Interface edits in a minibinder against Chlamydia trachomatis lumazine synthase

The starting design is an 88-residue minibinder that rests its first helix, a loop and part of its second helix against 6,7-dimethyl-8-ribityllumazine synthase from Chlamydia trachomatis serovar A. All structures and effects described here are computed predictions, plausible but unverified by experiment.

Target sequence: MKPLKGCPVAKDVRVAIVGSCFNSPIADRLVAGAQETFFDFGGDPSSLTIVRVPGAFEIPCAIKKLLSTSGQFHAVVACGVLIQGETSHYEHIADSVAAGVSRLSLDFCLPITFSVITAPNMEAAWERAGIKGPNLGASGMKTALEMASLFSLIGKE

Starting binder sequence: SPEDEHLIEQMIFLLAHLASRGDLEFDEEGNRFIINLSKSRPGLIKWITKFLEKLGIEFEKEELEDSVKITVYDEEFTRRVLEKHESQ

Predicted complex (target, then binder):
């Protein structure tokens, strides 16, 4: 018996990137990393929607509005940046966003990957945006494509 | 058209990002730029090429051993990418 496993393929896949603007240089790098990854796996620019919101807290409601009113999407990538000391409640905000994104993914039966950096300082945040390691936005897009592929396999004969 | 302008803005955003990584270099006067991409990224190379062709932007593509070099000669487009890069 062969297990079902998705592959990162963007051909004929519609994806939305919902990225916050707060800490925009780092947030922009996450969004660009996700965008670049979509193209690397064969994505068509016309099948990619990019939505920008003020801060990470606004990500879940923007996703809900998008999924409720726009055409079909196969996956969503949530991108944001939260840095300790700039936001006194940043861990609480991160947990709230993660819970909201998770709830939306279940409610819409749709992969929504969570590429929101939570970092103790600016240097650590940059590292997670691809300076000294993987770009979290790029990783989130690859996972989103793998999950979209997996969803296309589940339920087939 | 409005859909084309959105795609143009998305590609300028991507190109400015490549500049921040050192994958895209502007000439001294900011009149042209060169993109260097690994051949292991054929999807990205394809969409950049198709984008430039669609807009009639003059470019040359040179295949090297492990990479592709794309030289873009359009002064106005180069300035748009440079301005976006400098705003980051």
């Amino acid at each position: 018996m062969k297990p079902l496993k998705g592959c990162p393929v963007a051909k004929d896949v519609r994806v939305a990137i919902v990225g916050s603007c707060f800490n925009s240089p780092i947030a922009d790098r996450l969004v660009a990393g996700a965008q670049e990854t979509f193209f690397d796996f064969g994505g068509d620019p016309s099948s990619l929607t990019i939505v920008r919101v003020p801060g990470a807290f606004e990500i879940p409601c923007a996703i809900k509005k998008l999924l409720s009113t726009s055409g079909q999407f196969h996956a969503v990538v949530a991108c944001g940046v939260l840095i300790q000391g700039e936001t006194s409640h940043y861990e609480h905000i991160a947990d709230s966003v993660a819970a909201g994104v998770s709830r939306l993914s279940l409610d819409f039966c749709l992969p929504i990957t969570f590429s929101v950096i939570t970092a103790p300082n600016m240097e650590a945040a940059w590292e997670r945006a691809g300076i000294k390691g993987p770009n979290l936005g790029a990783s989130g897009m690859k996972t989103a494509l793998e999950m979209a592929s997996l969803f296309s396999l589940i339920g087939k004969e | 058209s409005p859909e084309d302008e959105h795609l143009i803005e998305q590609m300028i955003f991507l190109l400015a990002h490549l500049a921040s990584r050192g994958d895209l270099e502007f000439d001294e006067e900011g009149n042209r730029f060169i993109i260097n991409l690994s051949k292991s990224r054929p999807g990205l190379i394809k969409w950049i090429t198709k984008f430039l062709e669609k807009l009639g932007i003059e470019f040359e593509k040179e295949e090297l051993e492990d990479s592709v070099k794309i030289t873009v000669y359009d002064e106005e487009f180069t300035r748009r990418v440079l301005e976006k890069h400098e705003s980051q």

On binder helix 1, F13 covers target D28, V31 and A32, while L14 lies against target E36 and F39. Binder M11 and L44 also meet target F39, and binder W47 reaches the target loop from G43 to P45. Binder R21 forms a salt bridge with target E36, and binder R41 with target E36 and D40.

F to H at position 13 and W to Y at position 47, applied to this binder, yield a far looser predicted binder. The mutant has no reliable pose. Both edits reduce nonpolar surface, and the second removes the indole that probably supplies the hydrogen bond to the target G43 backbone, but their effects cannot be separated. The starting design remains the template, the best design so far and the basis for the next mutant.

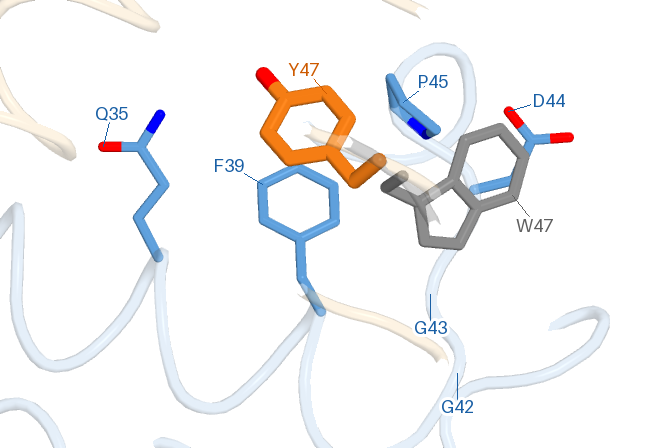
W to Y at position 47 near target G43, D44 and P45, with the old side chain gray, the new one orange and target residues blue. In every panel, a dashed line is a polar contact in that particular model; only those that persist from model to model count as bonds in the text.

If the template is given F to I at position 13 and R to P at position 41, it is predicted to bind far worse. No dependable complex emerges. Isoleucine lacks the flat ring that covers target V31 and A32, and proline cannot pair with target E36 and D40, so either edit could be responsible.

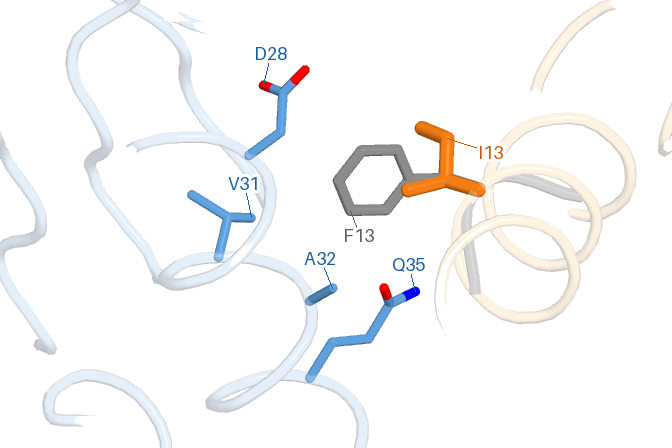
F to I at position 13, overlaid on the template pose beside target D28, V31 and A32.

With Q to N at position 10 and L to M at position 18, predicted affinity increases greatly. Binder N10 keeps the backbone hydrogen bond to target Q35 and the contact with target I50, while position 18 still only grazes target E36. Elsewhere, binder H6 gains a hydrogen bond to the target I50 backbone, binder M11 reaches target P45, and binder W47 meets target F39. The shorter amide may let helix 1 settle closer, although neither edit is tested alone. This mutant becomes the template.

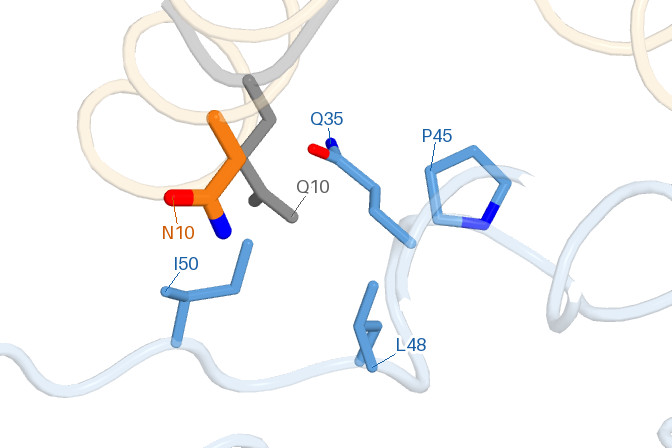
Q to N at position 10, with target Q35, L48 and I50.

Relative to the template, L to E at position 14 with L to Y at position 44 makes the predicted interaction far weaker. Both leucines contact target F39, and the mutant cannot be placed with confidence. A charge or a bulky polar ring may disrupt this hydrophobic cluster. Neither edit is kept.

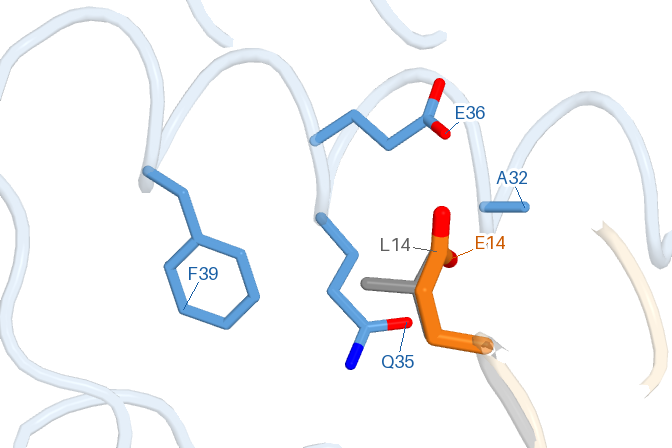
L to E at position 14, overlaid on the template pose near target Q35, E36 and F39.

Applying L to F at position 7 and M to E at position 11 is expected to yield a far looser binder. In the template, L7 touches target P45 and S46, and M11 touches target F39 and P45. The mutant finds no convincing pose, perhaps through crowding or a carboxylate on a nonpolar patch, and is dropped.

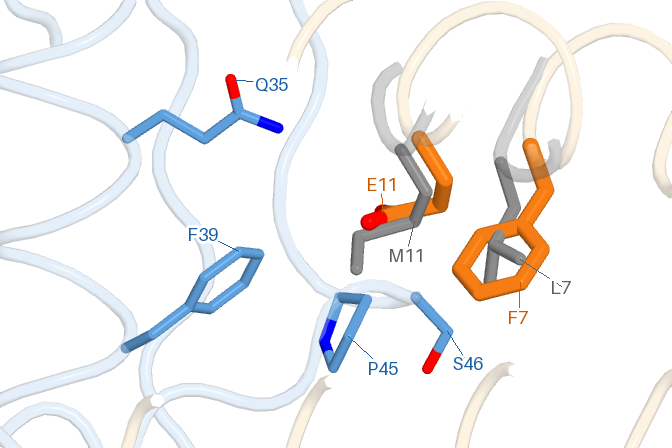
L to F at position 7 and M to E at position 11, overlaid on the template pose by target F39, P45 and S46.

Given R to Y at position 41, the binder is expected to bind far worse. Its placement becomes uncertain, plausibly because neutral tyrosine cannot replace the salt bridges to target E36 and D40. The template keeps its arginine.

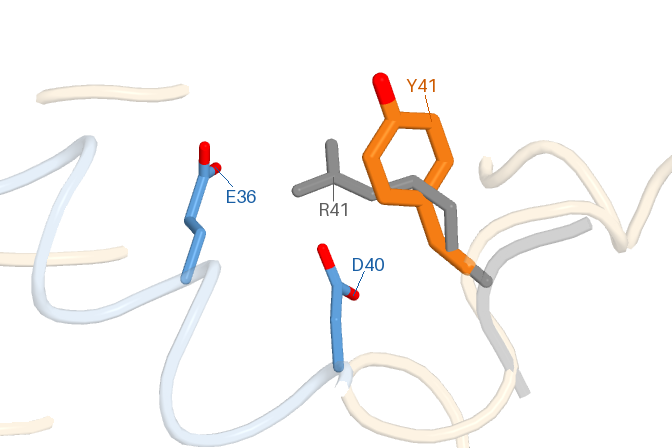
R to Y at position 41, overlaid on the template pose with target E36 and D40.

After M to T at position 11 and S to E at position 40, affinity is predicted to increase. Binder T11 gives up target F39 and P45 and only brushes target Q35, while binder loop position 40 makes no lasting contact in either form. Binder L14 gains target A32, but binder W47 loses target G43 and D44. These contacts do not readily explain the gain. Both edits enter the template.

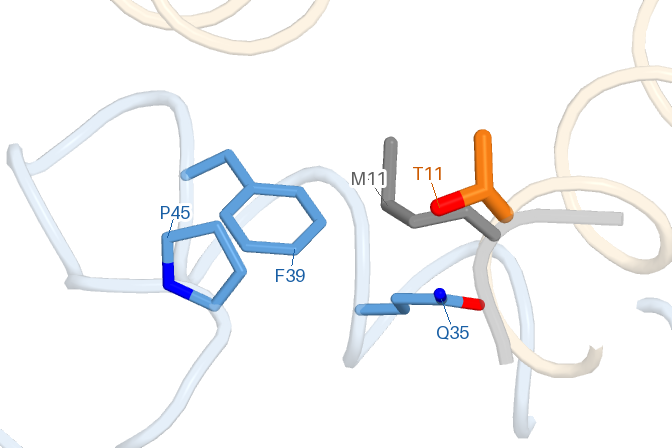
M to T at position 11, with target Q35, F39 and P45.

Compared with this template, N to D at position 10 with F to Y at position 13 makes the modelled interaction far weaker. No trustworthy pose remains. In the old arrangement, aspartate would bring a charge beside target I50 and tyrosine a hydroxyl near target V31 and A32, and either may be costly to bury. The template stands.

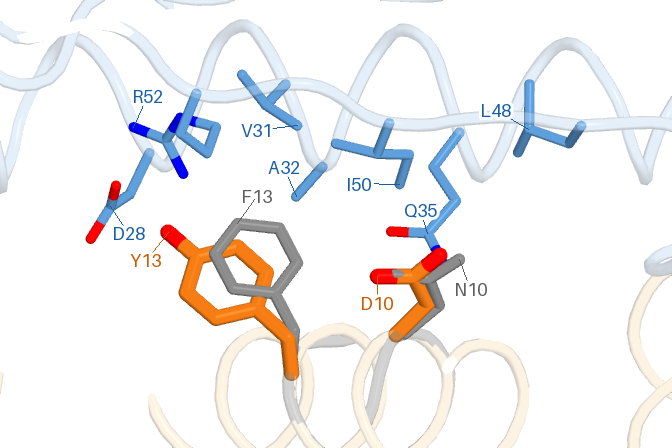
N to D at position 10 and F to Y at position 13, overlaid on the template pose near target D28, V31, Q35 and I50.

W to A at position 47, applied alone, yields a tighter predicted binder. Alanine on helix 2 still contacts target F39 and P45, although binder L14 loses target A32. The tryptophan has already lost its hydrogen bond in this template, so its bulk may be more hindrance than help. The edit is carried forward.

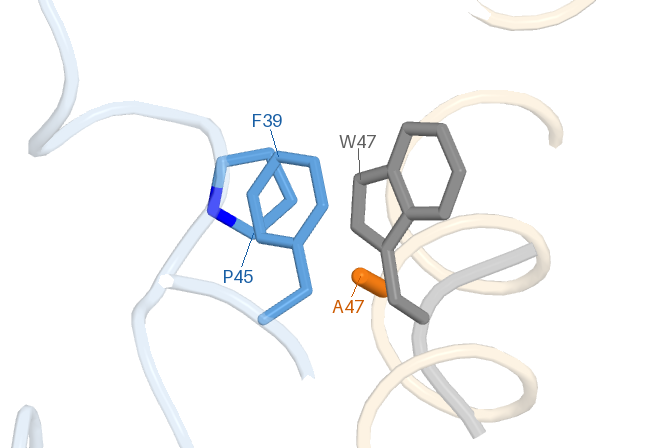
W to A at position 47, with target F39 and P45.

If the template receives F to K at position 13, it is predicted to bind worse. Lysine forms a salt bridge with target D28 but leaves target V31 and A32 and approaches the positive target R52. Binder S20 gains a hydrogen bond to target R29, yet binder N10 loses its bond to target Q35, and binder D23 nears the like-charged target E36. The new pairings apparently cannot offset lost packing and repulsion, and binder F13 stays.

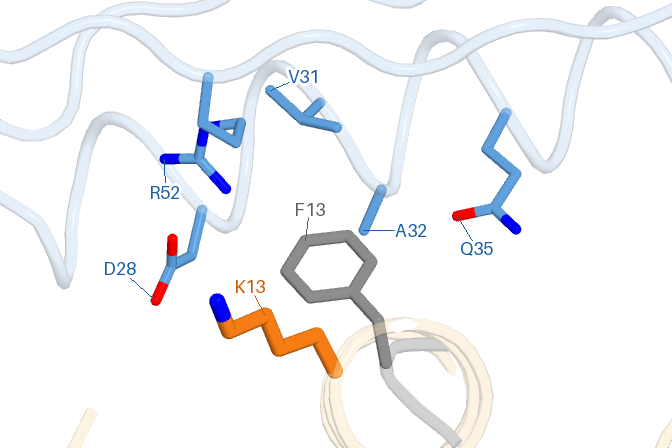
F to K at position 13, with target D28, V31, A32 and R52.

With L to F at position 44 and K to R at position 50, affinity is expected to stay about the same. Binder F44 keeps target F39 and adds target E36. Binder R50 preserves the lysine's salt bridge to target D44 but loses its contact with target P45. Each edit conserves side-chain character, which may explain the tolerance. The template is unchanged.

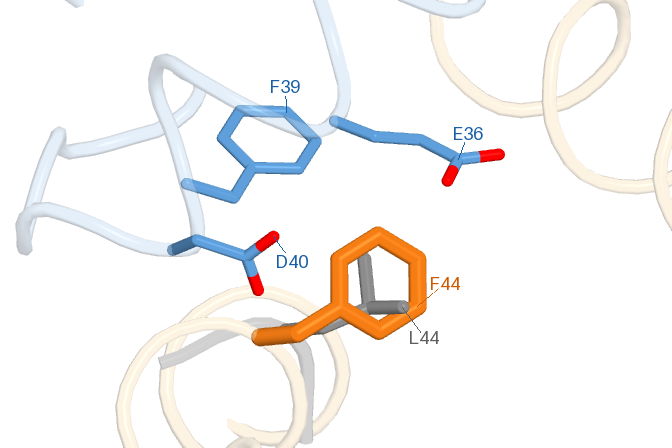
L to F at position 44, with target E36, F39 and D40.

Relative to the template, A to K at position 47 with F to I at position 51 makes the computed interaction far weaker. Both original residues touch target P45, and binder A47 also touches target F39. The mutant lacks a reliable pose, possibly because of the charge on this patch or the missing ring, and is not retained.

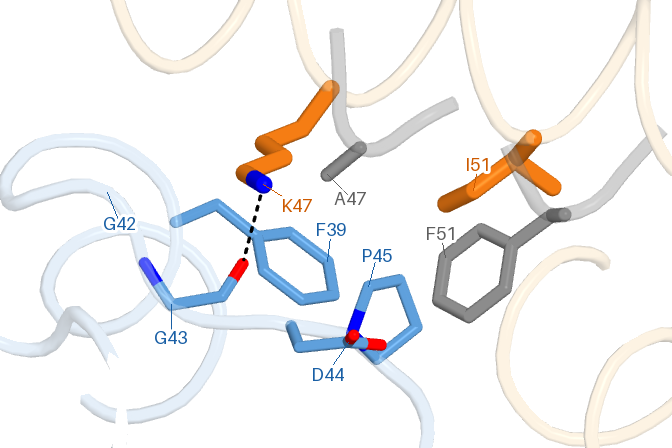
A to K at position 47 and F to I at position 51, with target F39, D44 and P45.

R to Q at position 41 yields what is predicted to be a far looser binder. A hydrogen bond to target D40 replaces the salt bridges to target E36 and D40, the binder shifts, and its L7 leaves target P45. Polarity without positive charge appears insufficient, and the arginine stays.

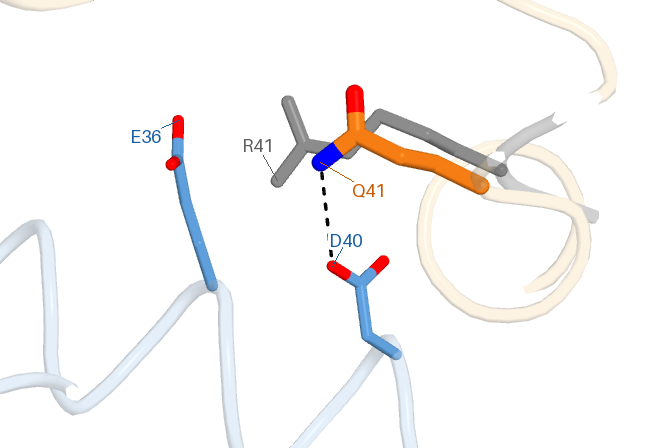
R to Q at position 41, with target E36 and D40.

If the binder is given L to E at position 14 alone, it is expected to bind far worse. Leucine lies against target Q35, E36 and F39, where glutamate would face both an acid and an aromatic ring. That mismatch probably explains the absence of a credible pose, this time with binder L44 intact. The edit is discarded.

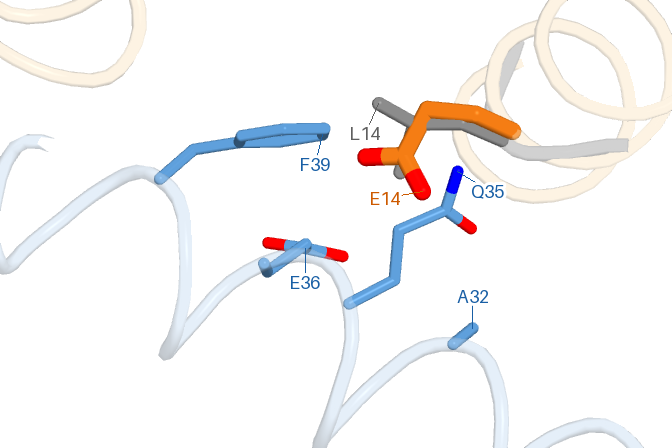
L to E at position 14, overlaid on the template pose beside target A32, Q35, E36 and F39.

In the event of R to W at position 41, modelled affinity decreases sharply. The mutant has no well-defined placement, suggesting that a large ring cannot substitute for charge pairing with target E36 and D40. The template again keeps R41.

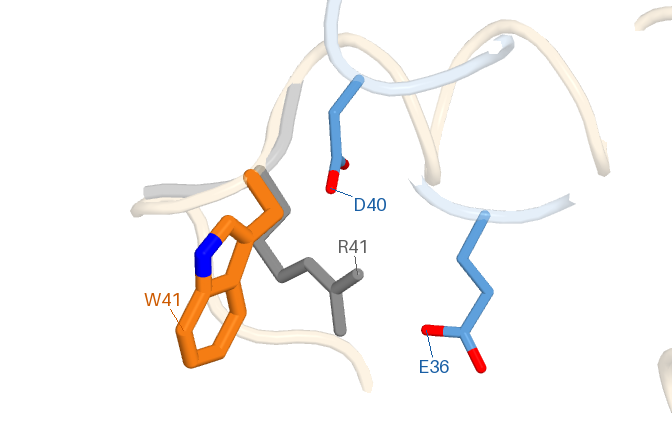
R to W at position 41, overlaid on the template pose with target E36 and D40.

Relative to the template, T to M at position 11 with E to K at position 83 makes the predicted interaction stronger. Methionine regains target F39, whereas threonine has no persistent contact. Position 83, on binder helix 3, makes no stable contact in either form, though its charge reversal might suit the acidic site from a distance. Neither edit can be credited alone, and both are kept.

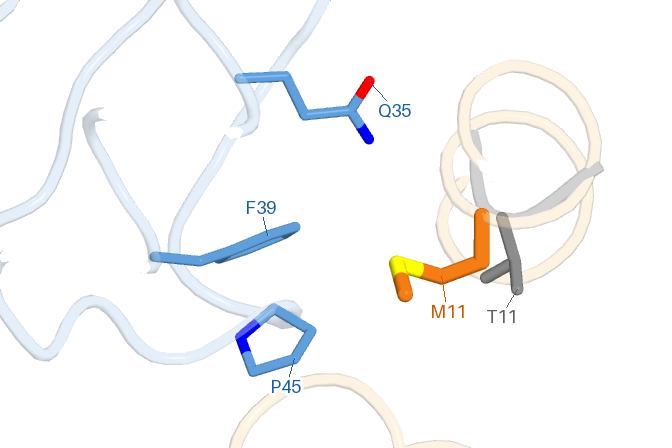
T to M at position 11, with target Q35, F39 and P45.

This mutant is the best design overall, with a confidently modelled interface and far better predicted binding than the start. It carries N10, M18, E40, A47 and K83, with position 11 back to methionine.

Final binder sequence: SPEDEHLIENMIFLLAHMASRGDLEFDEEGNRFIINLSKERPGLIKAITKFLEKLGIEFEKEELEDSVKITVYDEEFTRRVLKKHESQ

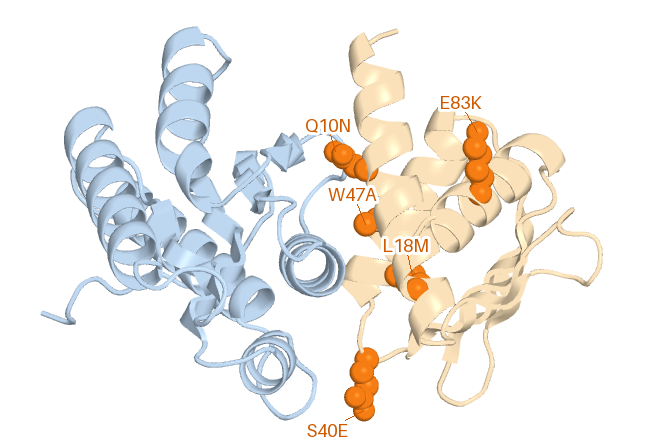
The final complex, with the target pale blue, the binder pale orange and side chains that differ from the start as orange spheres.

The predictions favor a nonpolar binder surface bordered by positive charges. Binder F13 covers target V31 and A32, while binder L7, M11, L14, L44 and A47 cover the patch around target F39 and P45. Arginine is preferred at binder position 41, facing target E36 and D40, with binder R21 and K50 pairing with target E36 and D44 respectively. A short neutral amide at binder position 10 and a small residue at 47 fit well, and paired edits suggest some latitude at 11, 44 and 50. The clearest things to avoid in the binder are an uncharged residue at 41, an acid at 14 and lysine at 13, where every replacement tried belongs to a mutant with weaker predicted binding.